The target is a transcription regulator AsnC/Lrp ligand binding domain-containing protein, or one domain of it: MATRAFILIETQVGRVRDVITELRTYDDVKTADAITGPYDVIALIESEDMGAVADLVTGKVQGIRGVMRTITCVTAG

The starting design is an antibody Fv: VH: EVQLVQSGAEVKKPGSSVKVSCKASGYTFTNDIIHWVRQAPGQGLEWIGEINAYIDYIKYNQKFKDRATLTVDKSTSTAYMELSSLRSEDTAVYYCAREFMRSFISALDVWGQGTLVTVSS VL: DIQMTQSPSSVSASVGDRVTITCKASQSIEDFLAWYQQKPGKSPKLLIYKANNLQSGVPSRFSDSGSGTDFTLTISSLQPEDFATYFCQQLYSSPATFGGGTKVEIK

The two are predicted to dock like this:
């Protein structure tokens, strides 16, 4: 059973492309796209369970050069 | 005061390996990238690779990918660079340098004192 | 990989001279450009980051202009302690790359 989540990512100006490139190297990241609005990148995560989603976010995504803030949006249904 | 303190000079034979350490003083590795850069005598600076002290992230210069290994020991706030299959052209001063990610300066703000590695028969 | 071409390779100058050093990137690096000073037998020291931001403790006679691909380090009035080798570096993308260096020598 895959768990789906969207990660909204705020980046340092000029780091959007780098963040997207790094995200796309992760197996559990299915898409990563630049967006307009208060956040700069949206990533679709499909992982084994919520623990794996949390580990990816805190253990990898938040440590990418230029990532300032993340919000994890788990699908509601 | 934030410092990076490197291990001492080494003399190595061709074909051997060297492991250089880089210990943080005055702070603990958290969300840093540690870069490794070398400088052959009378030459410029050559980037070897980078390792994030916080997450599982390493990038290598393709020139060194097969011979260089970067690691971090979080418990001692020490980064390591190991270079194998040494040749005479690997004779250089090896530096570690910090990129403090939370400042977002995208530059190497603290440098170790350098470690001279001499490769000779 | 992004190549950084630095010129000149050396310059002879006198105390009080204005010295300029150029650095050209093979593609746009926006403002992700740093300058380092290195004296013989010493580690490099950060002078300028993100193209035009002076590192704390660095004298105001050092400045940068440019963005994208073309950058210039200026020392407005050369002092005796400024005789050193200067390197530019991009940290726009990995691998981080350095210019070849510019040695500033006493004329």

Binder residues carry the prefix VH or VL, residues without a prefix belong to the target, and numbering is sequential along each chain. All structures and binding effects described here are computed; none has been measured.

The site spans two stretches of the target, roughly Q12 to Y26 and T58 to M68. In the starting design, the loop residue R65 forms salt bridges with VH E50 and VH E99 and lies against VH I33 and VH M101. R15, on a helix, rests against VL F32 and hydrogen bonds to VH S106 and the CDR-L3 backbone. CDR-H2 covers E22, K60 and G63.

## Step 1: VH F104D

VH F104, in CDR-H3, lies against Q12, G66 and M68, and its backbone hydrogen bonds to Q12. Replacing it with aspartate is predicted to destabilize the complex, so the start remains the working design. The aspartate and VH S106 now hydrogen bond to Q12, but these polar contacts apparently cannot repay the loss of the ring's packing.

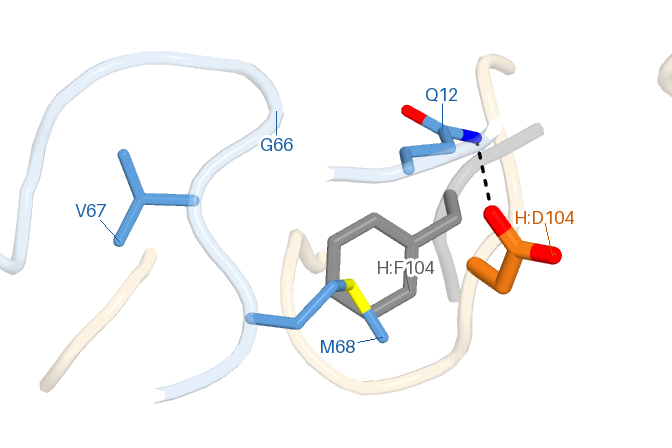
VH F104D beside Q12, G66, V67 and M68, with the old side chain gray, the new one orange and target residues blue. Dashes in these pictures mark polar contacts in a single prediction; some don't hold up in repeat predictions, and the text doesn't count them.

## Step 2: VL L91Y

Tyrosine replaces VL L91, whose backbone hydrogen bonds to R15. The variant comes out far behind in the prediction and is dropped. It has no reliable placement on the target, so the cause is uncertain; the larger ring may crowd the space around R15.

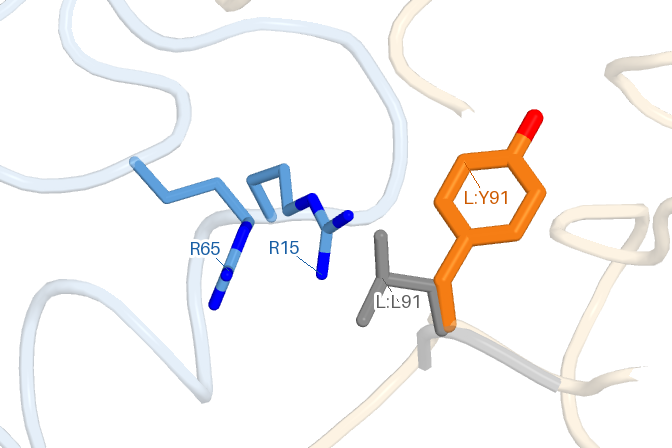
VL L91Y laid onto the earlier design's pose, with R15 and R65.

## Step 3: VH Y54F and VL Y92R

VH Y54, which only grazes T58, loses its hydroxyl, and VL Y92, bonded to R15 through its backbone, becomes arginine. The predicted effect is positive, and both substitutions enter the working design.

VH F54 makes no consistent contact here. VL R92 keeps the backbone bond, hydrogen bonds to the G14 backbone and forms a salt bridge with D18. These additions probably outweigh the cost of bringing a positive charge near R15 and R17, though this step alone cannot divide the credit.

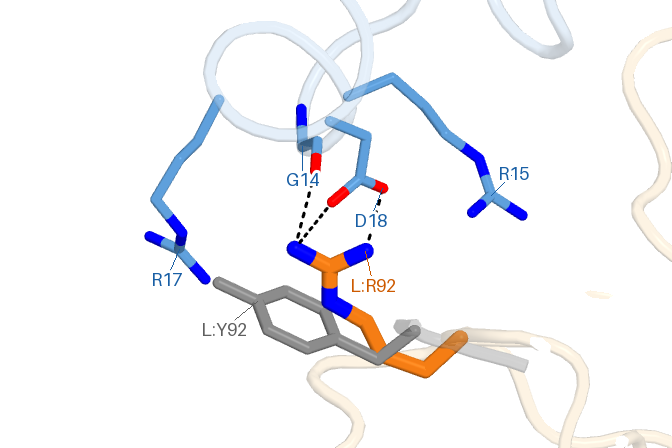
VL Y92R with G14, R15, R17 and D18.

## Step 4: VH E50W and VH R102L

Tryptophan takes the place of VH E50, a salt-bridge partner of R65, while leucine replaces VH R102, which brushes Q62 and M68. This variant is much less likely to bind, by the model, and is set aside. No dependable pose emerges. Exchanging an acid for a bulky ring beside R65 is the likelier cause, but the leucine may contribute.

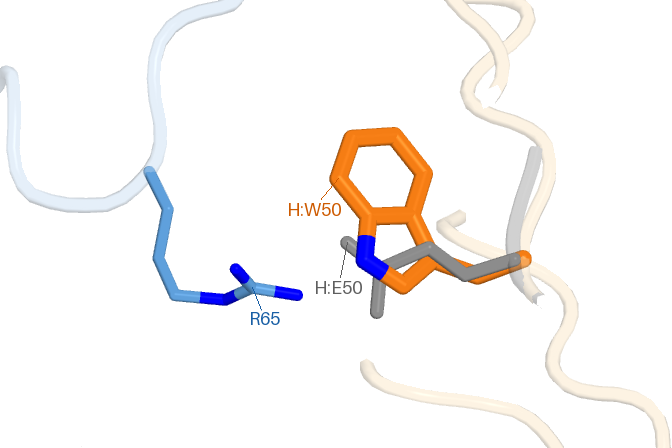
VH E50W laid onto the earlier design's pose, next to R65.

## Step 5: VH M101V

VH M101 lies along G63, I64 and R65 in the working design. Shortening it to valine is predicted to stabilize the complex, and the substitution is kept. The valine only skims those residues, but neighboring VH R102 gains a hydrogen bond to the Q62 backbone. Perhaps the compact, branched side chain lets CDR-H3 settle more favorably against the target.

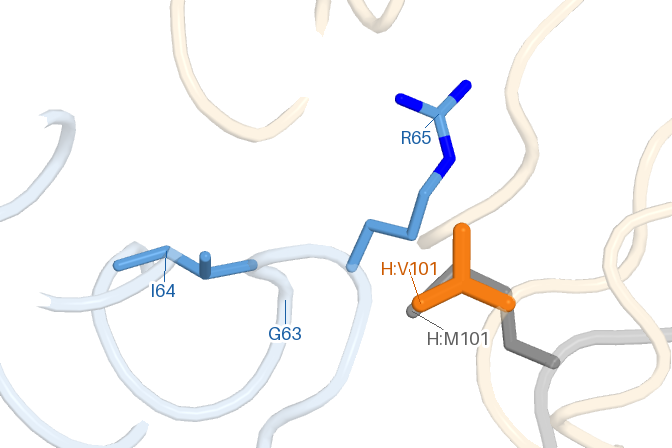
VH M101V with G63, I64 and R65.

## Step 6: VH F54I and VH E99R

VH F54, now resting on G59, becomes isoleucine, and VH E99, paired with R65, becomes arginine. The variant scores far below the working design and is discarded. Its position on the target is unresolved. The charge reversal is the natural suspect, since it would turn attraction to R65 into repulsion, although it is not tested alone.

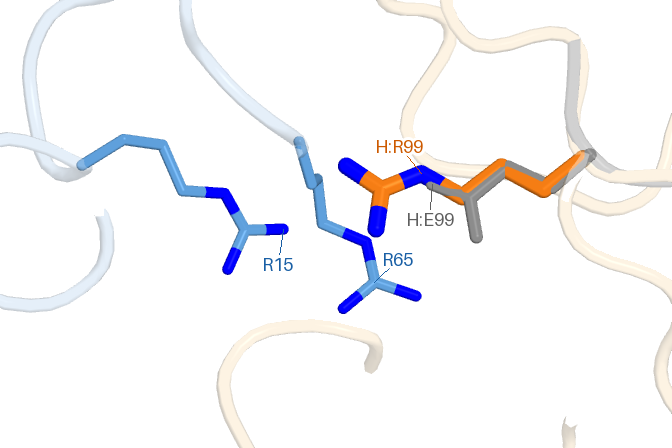
VH E99R laid onto the earlier design's pose, with R15 and R65.

## Step 7: VL R92Y

This substitution restores the starting tyrosine in place of VL R92, which engages G14, R15 and D18. The predicted effect is negative, so arginine stays. Tyrosine retains only the backbone bond to R15, and elsewhere VH F54 leaves G59 and VH R102 lets go of Q62. With the position isolated, arginine is favored on its own account, plausibly for its reach to D18 and G14.

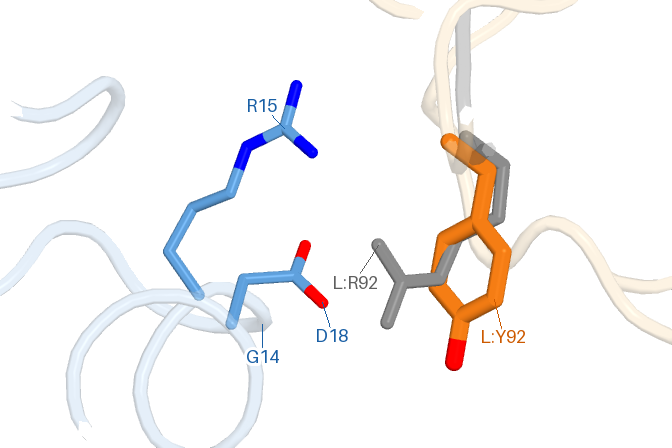
VL R92Y with G14, R15 and D18.

## Step 8: VH I55T and VL L91N

Two hydrophobic side chains become polar: VH I55, which sits against K60, G63 and I64, and VL L91, with its backbone bond to R15. The pair comes out far ahead in the prediction and joins the working design.

VH T55 preserves the packing while hydrogen bonding to E22 and, through its backbone, to K60. VH N52 gains a bond to the G63 backbone, although VH K59 now lies near the like-charged R65. VL N91 keeps the bond to R15. Threonine seems well matched to this partly polar patch, but the asparagine's share of the gain is unknown.

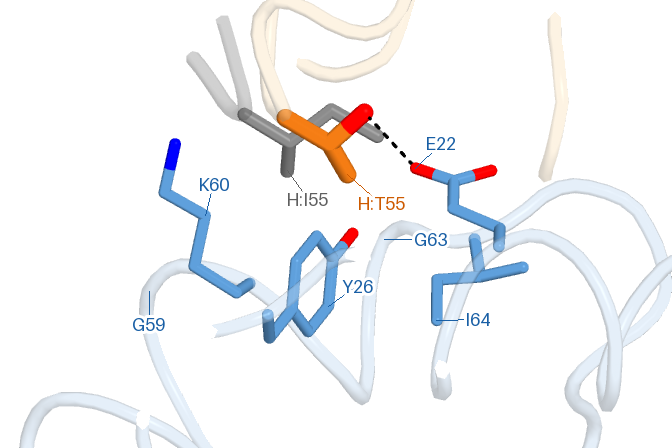
VH I55T with E22, Y26, K60, G63 and I64.

## Step 9: VH F54K and VH R102W

By now VH F54 covers T58, G59, K60 and G63, and VH R102 hydrogen bonds to the backbone of Q62, V67 and M68. With lysine and tryptophan in their places, the variant scores below the working design and is not kept.

The lysine bonds to the T58 backbone and still meets G59 and G63, while the tryptophan holds only Q62. An indole cannot donate hydrogen bonds as widely as a guanidinium group, which may explain part of the loss.

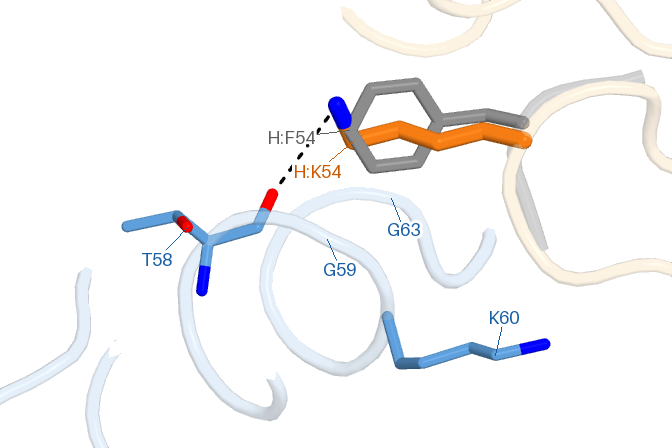
VH F54K with T58, G59, K60 and G63.

## Step 10: VH V101D and VH R102Y

Aspartate replaces VH V101, in light contact with G63, I64 and R65, and tyrosine replaces VH R102, bonded to Q62, V67 and M68. Together they are predicted to destabilize the complex strongly, and neither is retained.

The aspartate lies against R65 and hydrogen bonds to the G66 backbone, but forms no salt bridge. The tyrosine finds no lasting partner. Losing the arginine's bonds and partly burying a carboxylate could both be costly.

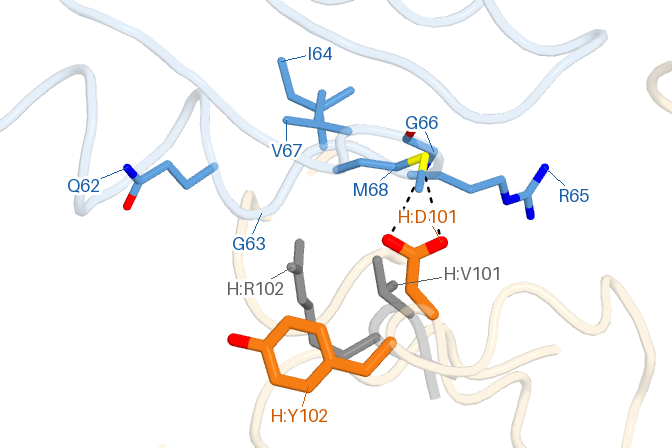
VH V101D and VH R102Y along the target stretch from Q62 to M68.

## Step 11: VH I33W and VH T55Q

VH I33, which flanks R65, grows to tryptophan, and VH T55, nestled among E22, K60, G63 and I64, lengthens to glutamine. The predicted effect is strongly negative, leaving the working design unchanged. There is no trustworthy pose to inspect, but either larger side chain might overfill a close-fitting part of the interface.

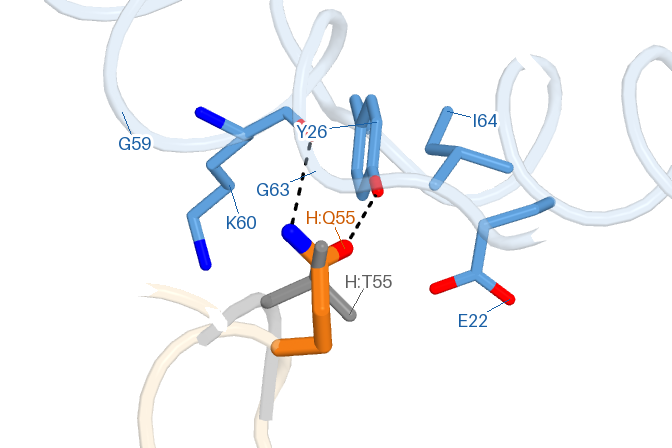
VH T55Q with E22, Y26, K60, G63 and I64.

## Step 12: VH T55W and VL N91Q

Here VH T55, hydrogen bonded to E22 and K60, becomes tryptophan, and VL N91, whose backbone holds R15, becomes glutamine. By the model, the variant is far less likely to bind, and it is dropped.

The tryptophan touches E22, Y26, K60 and I64 without threonine's hydrogen bonds, while the glutamine keeps the R15 bond and reaches R65. Meanwhile VH I33 loses R65, and VH N52 and VH F54 lose G63. The added bulk appears to lever neighboring residues off the target.

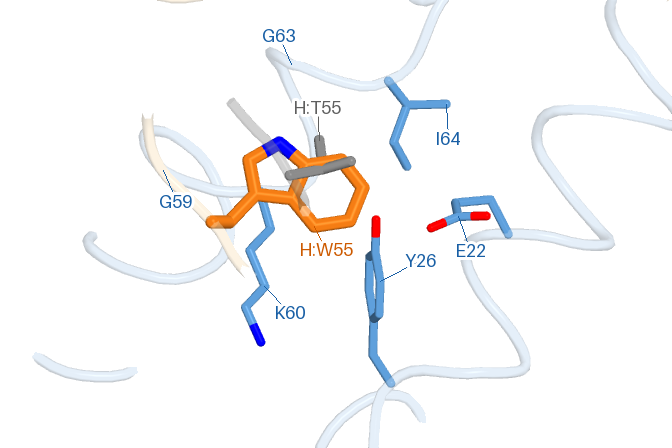
VH T55W with E22, Y26, K60, G63 and I64.

## Step 13: VH H35D and VH E50R

VH H35, at the fringe of R65, becomes aspartate, while VH E50, salt bridged to R65, becomes arginine. The variant scores far below the working design, which carries on as before. No convincing bound arrangement is found. An arginine here would probably repel R65, and the acid introduced nearby does not seem able to compensate.

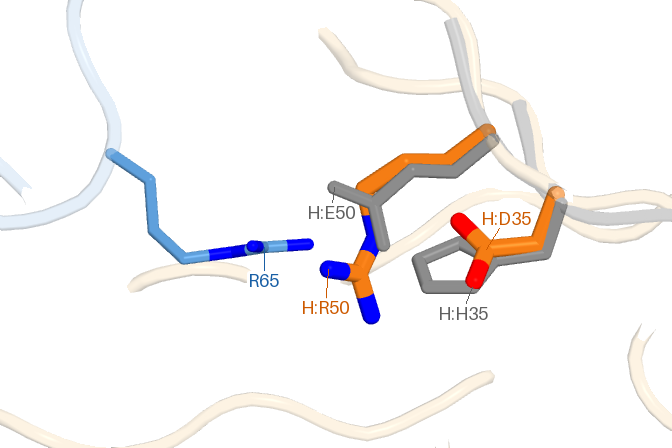
VH E50R and VH H35D laid onto the earlier design's pose, around R65.

## Step 14: VH N31P and VH N52R

VH N31 and VH N52 each hydrogen bond to the backbone of G63, and VH N31 also rests against it. Changing them to proline and arginine has a large negative predicted effect, so the asparagines stay.

Proline, which cannot donate a hydrogen bond, scarcely reaches G63. The arginine forms a salt bridge with E22, while VH T55 loses its bonds to E22 and K60 and its contact with G63. The new ion pair seems to displace a more valuable network.

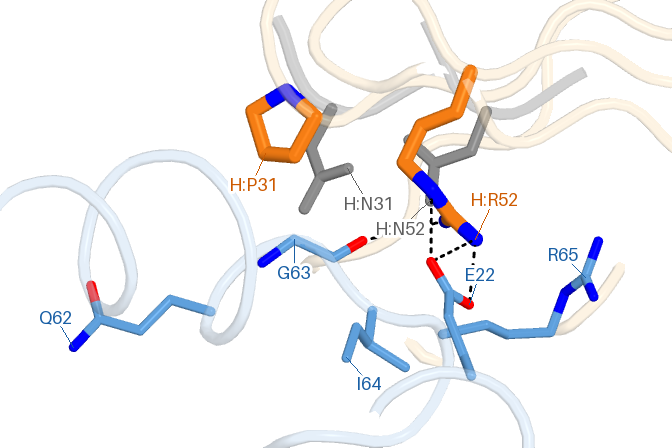
VH N52R and VH N31P with E22, Q62, G63, I64 and R65.

## Step 15: VH F104N

Asparagine replaces VH F104, which now spans Q12, G66, V67 and M68. It comes out behind in the prediction, and phenylalanine is retained. The asparagine keeps the backbone bond and packing at Q12 but nothing beyond, and VH R102 loses its bonds to V67 and M68. Since aspartate also falls short here, the missing ring is a likelier explanation than charge.

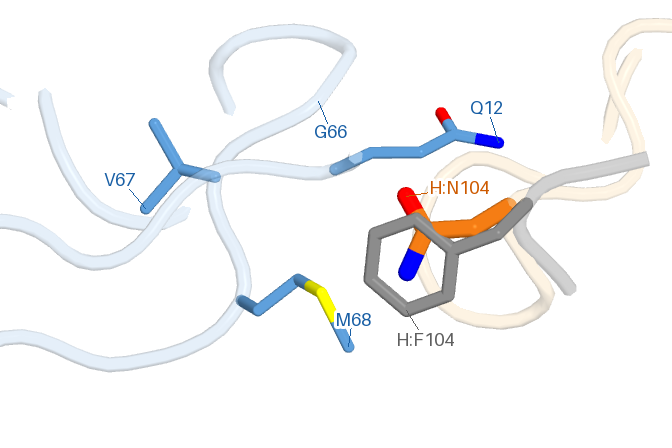
VH F104N with Q12, G66, V67 and M68.

## Step 16: VH F54N and VH S106D

VH F54, lying over T58, G59, K60 and G63, becomes asparagine, and VH S106, hydrogen bonded to R15, becomes aspartate. The combination is predicted to destabilize the complex and is not adopted.

The aspartate gains a salt bridge with R15 and a hydrogen bond to Q12, but the asparagine makes only glancing contact. VH D56 also loses a salt bridge with K60, and VH F104 its backbone bond to Q12. These scattered losses presumably outweigh the gains, though neither substitution can be singled out.

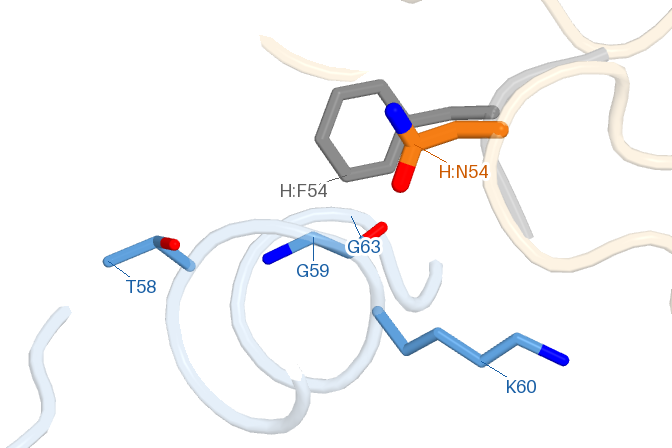
VH F54N with T58, G59, K60 and G63.

## Step 17: VH F54Q

VH F54 alone changes to glutamine, over the same patch of T58, G59, K60 and G63. The variant scores about level with the working design, which keeps phenylalanine. Glutamine hydrogen bonds to the T58 backbone and stays against G63, apparently a fair exchange for the ring's broader packing.

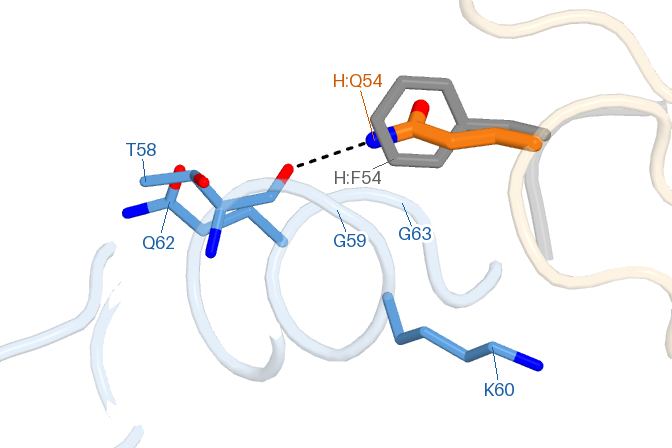
VH F54Q with T58, G59, K60, Q62 and G63.

## The final design

The best design overall is the one reached in step 8. It carries VH Y54F, VH I55T, VH M101V, VL L91N and VL Y92R, comes out far ahead of the start in the prediction, and has a confidently modelled interface.

Its sequence is: VH: EVQLVQSGAEVKKPGSSVKVSCKASGYTFTNDIIHWVRQAPGQGLEWIGEINAFTDYIKYNQKFKDRATLTVDKSTSTAYMELSSLRSEDTAVYYCAREFVRSFISALDVWGQGTLVTVSS VL: DIQMTQSPSSVSASVGDRVTITCKASQSIEDFLAWYQQKPGKSPKLLIYKANNLQSGVPSRFSDSGSGTDFTLTISSLQPEDFATYFCQQNRSSPATFGGGTKVEIK

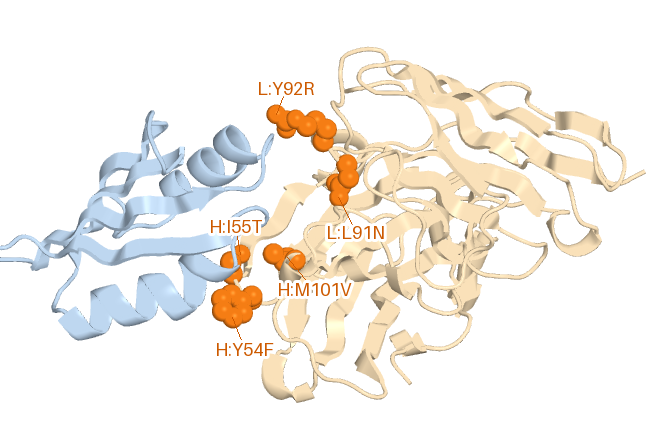
The whole final complex, with the target pale blue, the binder pale orange and side chains that differ from the start as orange spheres.

## What this target wants from a binder

The predictions favor acids at VH 50 and VH 99 to hold R65, with a modest hydrophobic side chain beside it at VH 33. Every variant lacking either acid falls far behind, although each carries a second substitution. Around R15, they favor backbone hydrogen bonds from CDR-L3, a compact residue such as asparagine at VL 91, and arginine at VL 92 to reach D18 and G14.

Much of the remaining interface recognizes the target's exposed backbone. The favored arrangement has asparagines at VH 31 and VH 52 for G63, and arginine at VH 102 for Q62, V67 and M68. Threonine at VH 55 links E22 and K60, valine is preferred to methionine at VH 101, and phenylalanine at VH 104 supplies packing that the small polar replacements do not. VH 54 is more permissive, accepting phenylalanine or glutamine.

The predictions argue against positive charge at VH 50 or VH 99, and against large rings at VL 91 or, on the evidence of paired substitutions, at VH 33, VH 50 and VH 55. They also disfavor buying a new salt bridge at the expense of the hydrogen bonds and packing already around it.